Client: A leucine near the target's C-terminus sits against several of my nanobody's side chains. The target is an HPr domain-containing protein from Planctomycetales, possibly just one domain of it.

Target sequence: METGNQPKATRAVEVKNPQGLHLRPGEAFARTASEFKSTIEVISGDRRVDGKSLLDIATLGASQGTQLEIEAHGPDAEVAVEVLAKIVETTSVDELTKEP

Starting nanobody: QVQLQESGGGLVQAGDSLRLSCAASGRTSSILTVGWFRQAPGKEREFVAGIYWYGGIAHYADFVKGRFTISRDNVKNTVYLQMNSLKPEDTAVYYCAAKTFIPGSSTGETEKYWGQGTQVTVSS

Consultant: That is target L96, met by binder T33, F47 and Y52, numbering sequentially along each chain. Every structure and outcome here is predicted, not measured.

Client: In the binder's CDR2, Y52 rests on target L96, and Y54 on F36, V79 and V83. Does it bind better with Y to P at position 52 and Y to F at position 54?

Consultant: No, the prediction is far worse than the start, with no reliable docking. Proline removes an aromatic ring and constrains the backbone, while phenylalanine drops a hydroxyl. Either could be responsible.

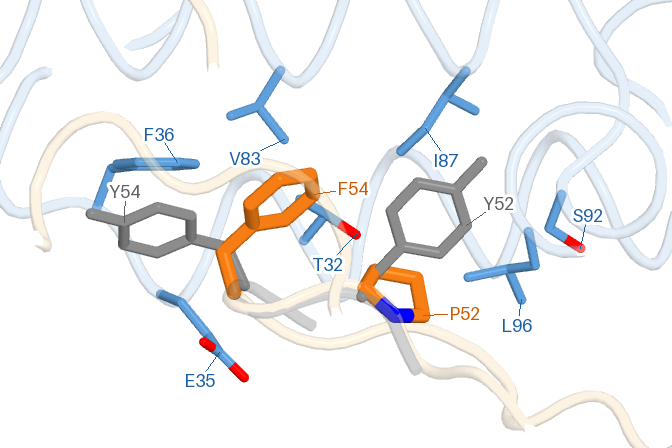
Y to P at position 52 and Y to F at position 54, overlaid on the starting pose, with old side chains gray, new ones orange and target residues, including F36, V83 and L96, blue. Each close-up shows one of several predicted models, with close polar atoms joined by dashes; the text follows the consensus of the predictions, so the two can differ.

Client: The backbone of neighboring G55 hydrogen-bonds to target E35. What is your estimate for G to A at position 55?

Consultant: It weakens binding, by this estimate, and no dependable pose emerges. The loop may need glycine's small size or backbone freedom.

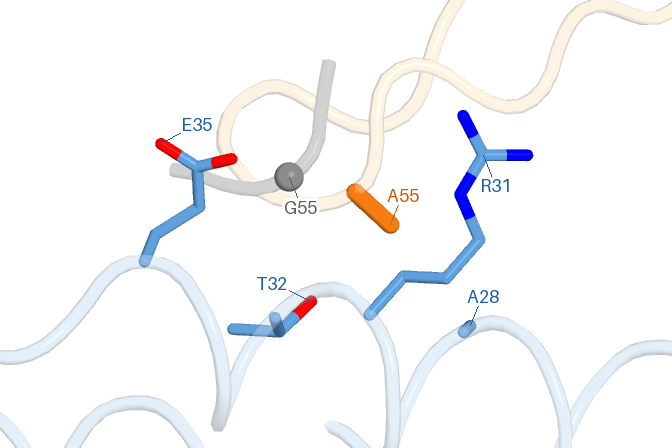
G to A at position 55, near target R31, T32 and E35.

Client: Binder G50, in CDR2, grazes target L96. Does G to D at position 50 bind more tightly?

Consultant: No, predicted binding is essentially unchanged, so the start remains the running best. D50 meets V93 and L96, and L96 trades binder F47 and Y52 for F37 and K112, apparently an even exchange.

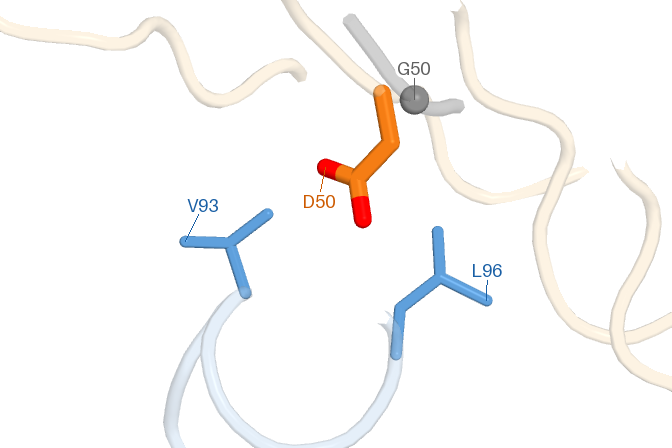
G to D at position 50, beside target V93 and L96.

Client: Binder A58, in CDR2, brushes target L96. K99, in CDR3, forms a salt bridge with target E95 and hydrogen-bonds to its backbone. Do A to T at position 58 and K to E at position 99 help?

Consultant: Yes, predicted binding is better, and this mutant becomes the running best. T58 has no lasting contact, while binder E99 pairs with target K86. Binder Y52 also reaches I87, and F101 reaches E78. The new salt bridge may contribute, but neither edit is isolated.

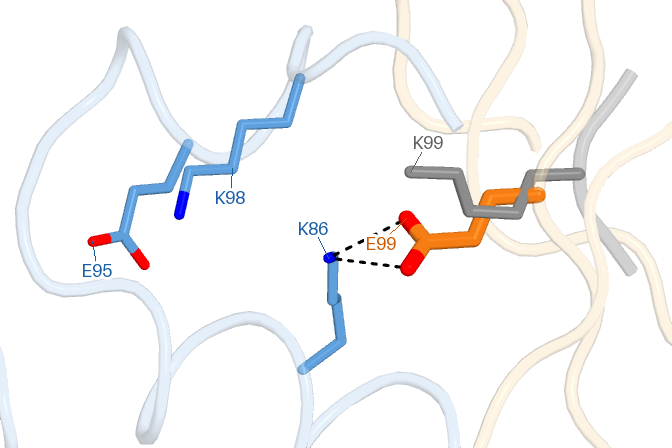
K to E at position 99, among target K86, E95 and K98.

Client: Binder Y52 now lies against target K86, I87 and L96, with Y54 still on F36, V79 and V83. How would you judge Y to A at position 52 with Y to H at position 54?

Consultant: The pair greatly weakens predicted binding and leaves no trustworthy pose. Shrinking one ring and making the other more polar probably costs hydrophobic packing.

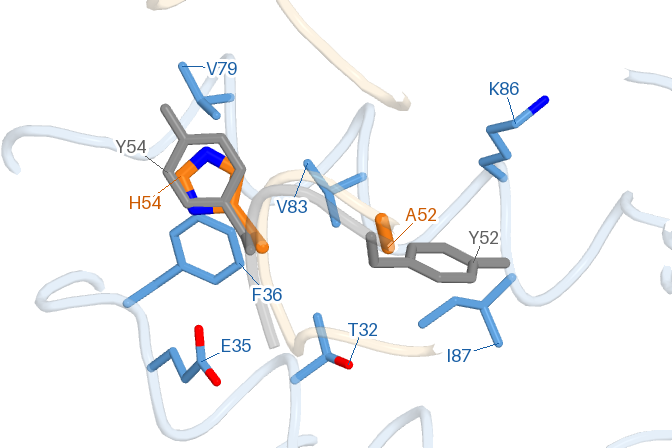
Y to A at position 52 and Y to H at position 54, near target F36, V79, V83 and I87.

Client: Binder I57, in CDR2, contacts target A28 and I87. Is I to T at position 57 tighter than the running best?

Consultant: No, computed binding is weaker. T57 only skims R31, so it seems to surrender nonpolar contact without gaining a firm polar one.

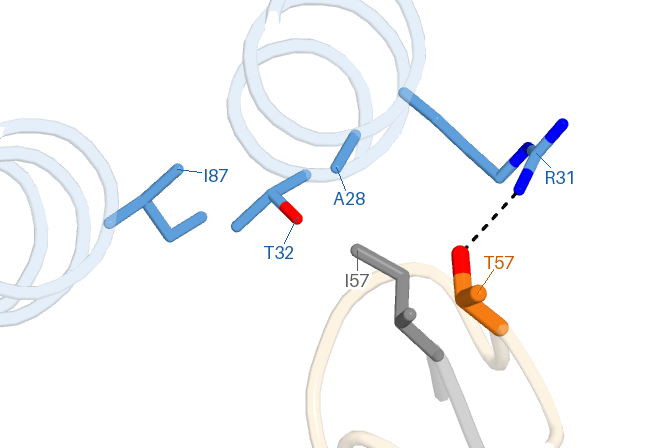
I to T at position 57, near target A28, R31 and I87.

Client: In CDR3, binder G104 makes a backbone hydrogen bond to target E78. Is G to W at position 104 better?

Consultant: No, it is predicted to be worse. W104 leans on E78, but the hydrogen bond disappears, as does binder F101's contact there. Bulk appears a poor substitute for that bond.

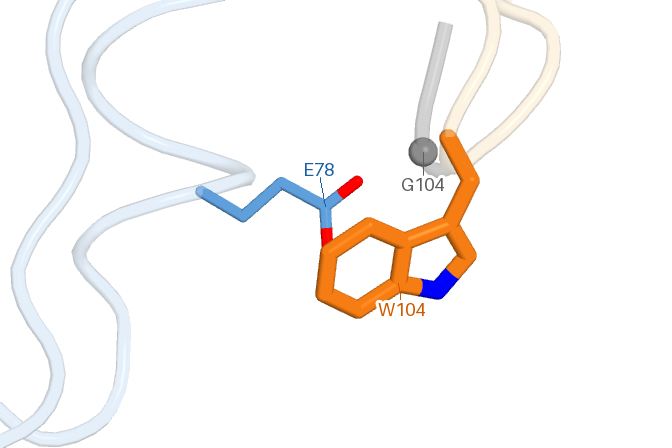
G to W at position 104, beside target E78.

Client: Binder Y54 covers target F36, V79 and V83, and G55 bonds to E35. What do you expect from Y to F at position 54 with G to N at position 55?

Consultant: Much weaker binding, by this estimate, with no convincing pose. Losing glycine may again matter, though the missing hydroxyl could too.

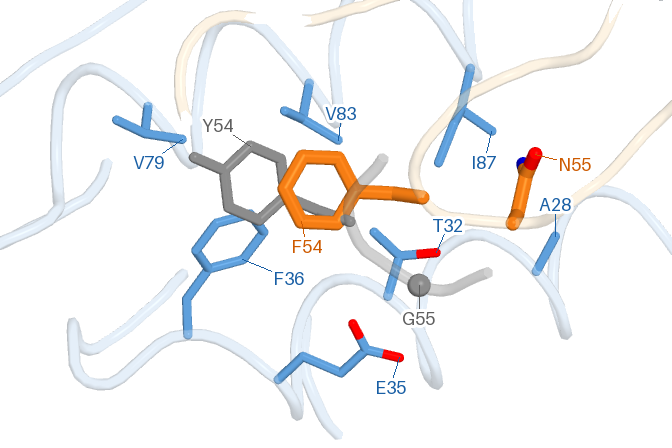
Y to F at position 54 and G to N at position 55, near target E35, F36 and V83.

Client: Binder Y52 touches target K86, I87 and L96, while S105 in CDR3 grazes E82. Do Y to K at position 52 and S to R at position 105 tighten binding?

Consultant: No, modelled binding is weaker. The pose shifts, with K52 just reaching E95 and R105 brushing R11 and E82. Binder E99 loses its salt bridge and G104 its hydrogen bond. Lysine may replace the ring poorly, but either edit could cause the shift.

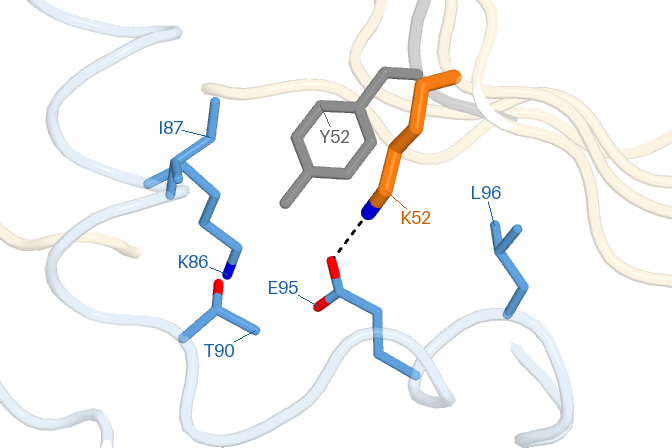
Y to K at position 52, near target K86, I87, E95 and L96.

Client: Binder H59, in CDR2, sits on target V93, and G104 bonds to E78. Is the binder better with H to D at position 59 and G to K at position 104?

Consultant: No, worse in the prediction. D59 lands near target D94, where like charges probably repel, and K104 keeps only a glancing contact with E78. Both could hurt.

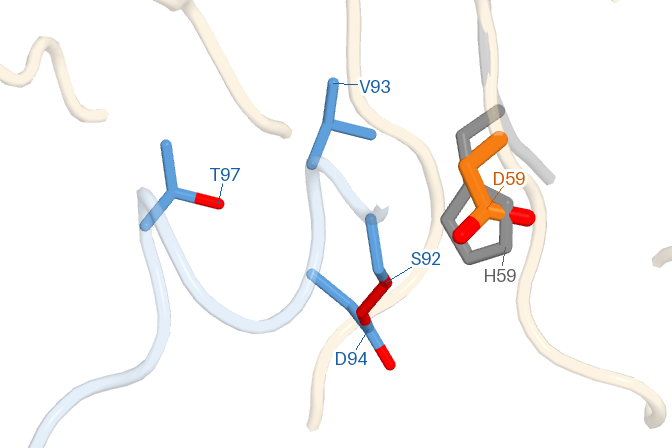
H to D at position 59, near target V93 and D94.

Client: Binder S105 makes only that light contact with target E82. Your estimate for S to G at position 105 alone?

Consultant: It weakens predicted binding. G105 has no persistent contact, and binder F101 and G104 both let go of E78. Serine may help hold the loop's shape.

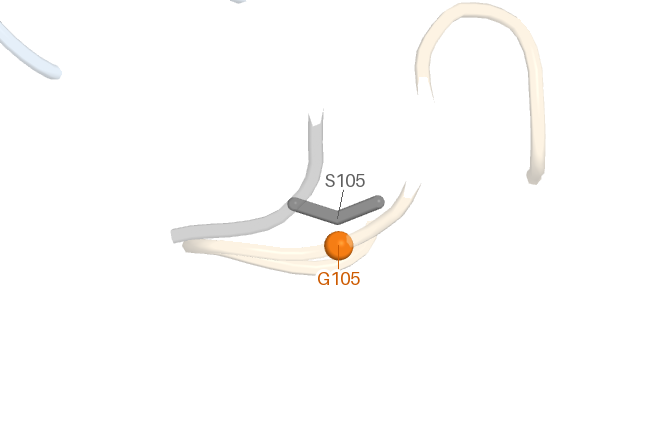
S to G at position 105, with the earlier binder overlaid on the new pose and no target residue close enough to draw.

Client: Binder Y52 meets target K86, I87 and L96, and K112 in CDR3 skims K98, E99 and P100. Is a mutant with Y to W at position 52 and K to Y at position 112 tighter?

Consultant: No, expected binding is about the same, so neither edit is kept. W52 covers I87, V93 and L96 and bonds to V93's backbone, while Y112 rests on target E99 and P100. Lost CDR3 contacts with E78 may offset these gains.

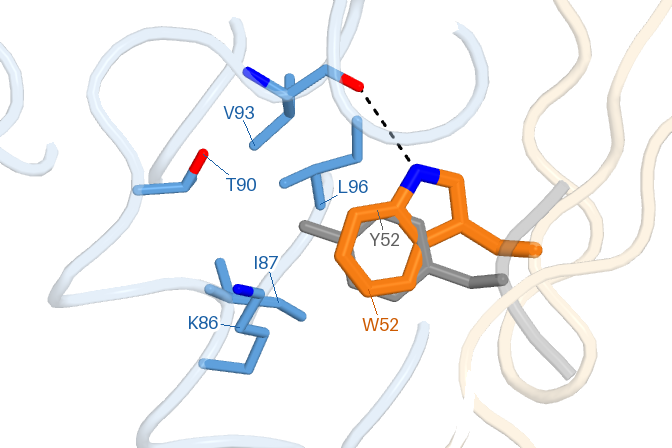
Y to W at position 52, near target I87, V93 and L96.

Client: Binder E99 pairs with target K86. Does E to R at position 99 improve binding?

Consultant: Yes, the prediction is better, making this the running best. R99 forms a salt bridge with E95, bonds to its backbone and lies along target K98 despite their like charges. Binder F47 regains L96. Either charge finds a partner here, but arginine's reach and multiple hydrogen-bond donors may make the better fit.

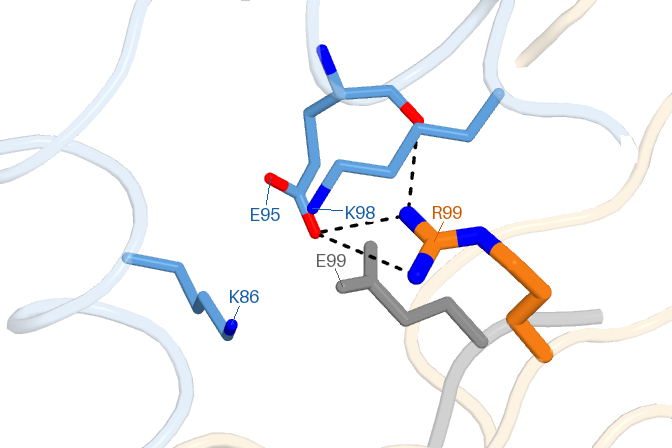
E to R at position 99, among target K86, E95 and K98.

Client: Binder S29, in CDR1, brushes target V79, and F101, in CDR3, contacts V79 and E82. How do you rate S to H at position 29 with F to Y at position 101?

Consultant: They weaken binding greatly, by this estimate. H29 still only brushes V79, and Y101 keeps E82 but loses V79. So small a contact change doesn't explain the drop.

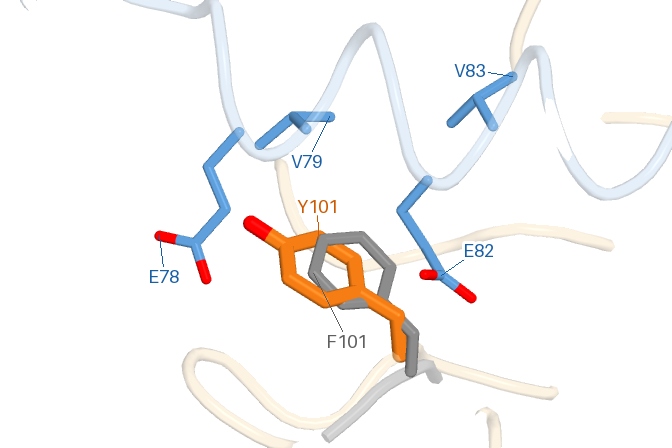
F to Y at position 101, near target V79, E82 and V83.

Client: In the running best, binder I57 rests on target A28. Does I to T at position 57 bind more tightly in this background?

Consultant: Yes, far more tightly in the prediction, and it becomes the running best. T57 now hydrogen-bonds to R31. Binder F101 moves from V79 to K86, and G108's backbone bonds to E82. This edit hurt with glutamate at binder position 99, so arginine there may seat the binder where threonine's hydroxyl can engage R31.

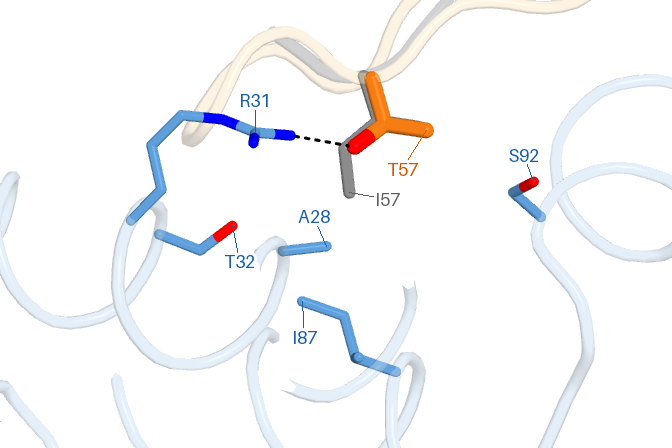
I to T at position 57, near target A28, R31 and T32.

Client: Binder Y52 now touches target S92, E95 and L96. Is Y to W at position 52 better on its own?

Consultant: No, predicted binding is worse. W52 adds K86, I87 and a hydrogen bond to S92, but binder R99 loses its bond to E95's backbone, and L32 and H59 lose contacts. The larger ring seems to gain at its neighbors' expense.

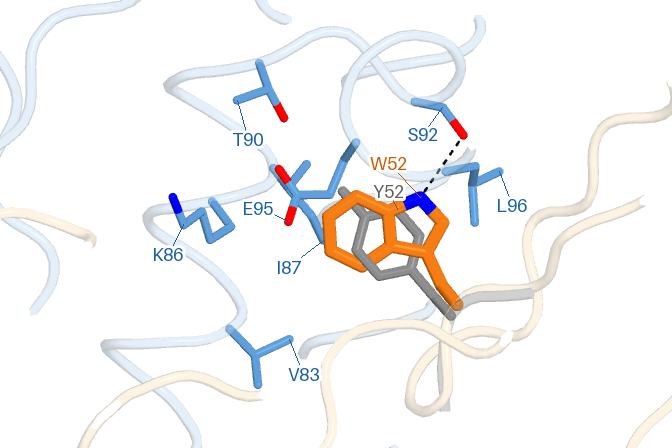
Y to W at position 52, near target K86, S92, E95 and L96.

Client: Binder G104 still bonds to target E78. What would you expect of G to N at position 104?

Consultant: Weaker binding, by this estimate. N104 makes no stable contact, and binder G108 loses its backbone bonds to E82 and K86. Glycine probably permits the loop shape those bonds require.

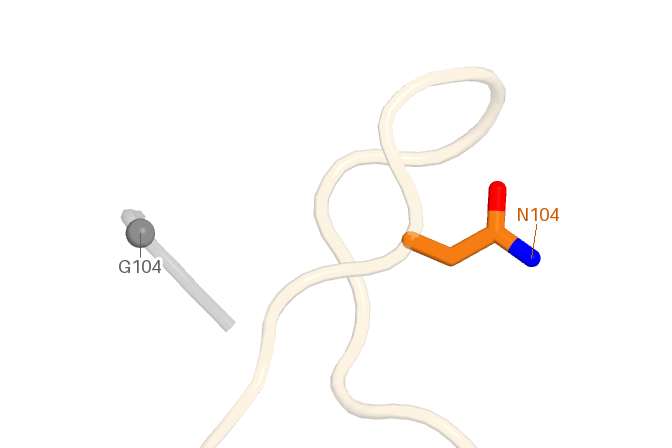
G to N at position 104, with the earlier binder overlaid on the new pose and no target residue within drawing range.

Client: Binder T33, in CDR1, touches target L96. Does T to L at position 33 bind more tightly?

Consultant: No, computed binding is far weaker. L33 reaches S92, E95 and L96, but the pose shifts, and binder F47 leaves L96 while Y52 leaves E95. Leucine likely crowds an already filled space.

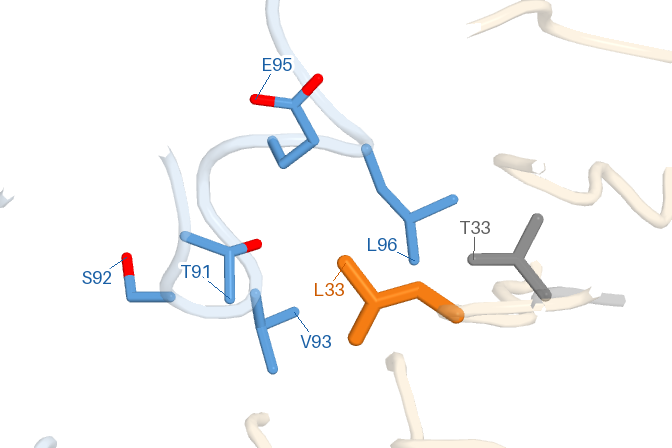
T to L at position 33, near target S92, E95 and L96.

Client: Which design is best overall?

Consultant: The one with I to T at position 57, A to T at position 58 and K to R at position 99. It has a confidently modelled interface and far better predicted binding than the start.

Final nanobody: QVQLQESGGGLVQAGDSLRLSCAASGRTSSILTVGWFRQAPGKEREFVAGIYWYGGTTHYADFVKGRFTISRDNVKNTVYLQMNSLKPEDTAVYYCAARTFIPGSSTGETEKYWGQGTQVTVSS

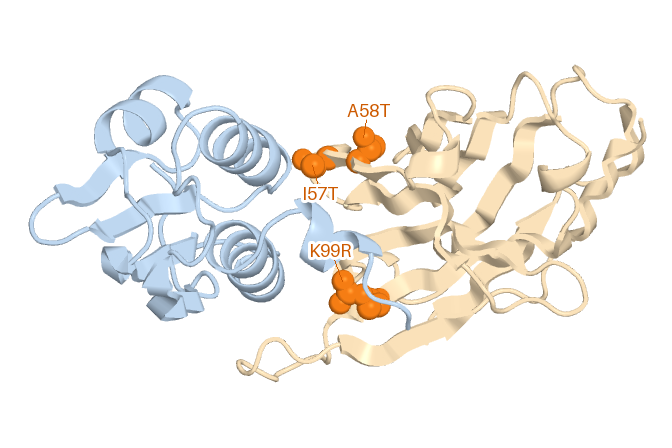
The final complex, target pale blue and binder pale orange, with side chains that differ from the start as orange spheres.

Client: So what does this target want from a binder?

Consultant: The predictions favor enclosing target L96 with a small T33 and aromatic F47, Y52 and H59, and covering target F36, V79 and V83 with Y54, though that tyrosine is never changed alone. They favor arginine at binder position 99 for target E95 and, alongside it, threonine at 57 for R31.

Binder G55, G104 and G108 offer backbone hydrogen bonds to the target's charged side chains, with S105 apparently supporting the loop. F101 lies on E82, V83 and K86. In the framework, R72 pairs with target E35 and R45 with E99, while F37 and W114 meet P100.

The predictions argue against replacing G55 or G104, putting leucine at 33, removing or enlarging the ring at 52, and possibly placing an acid near target D94. Extra contacts tend not to help when they displace existing ones.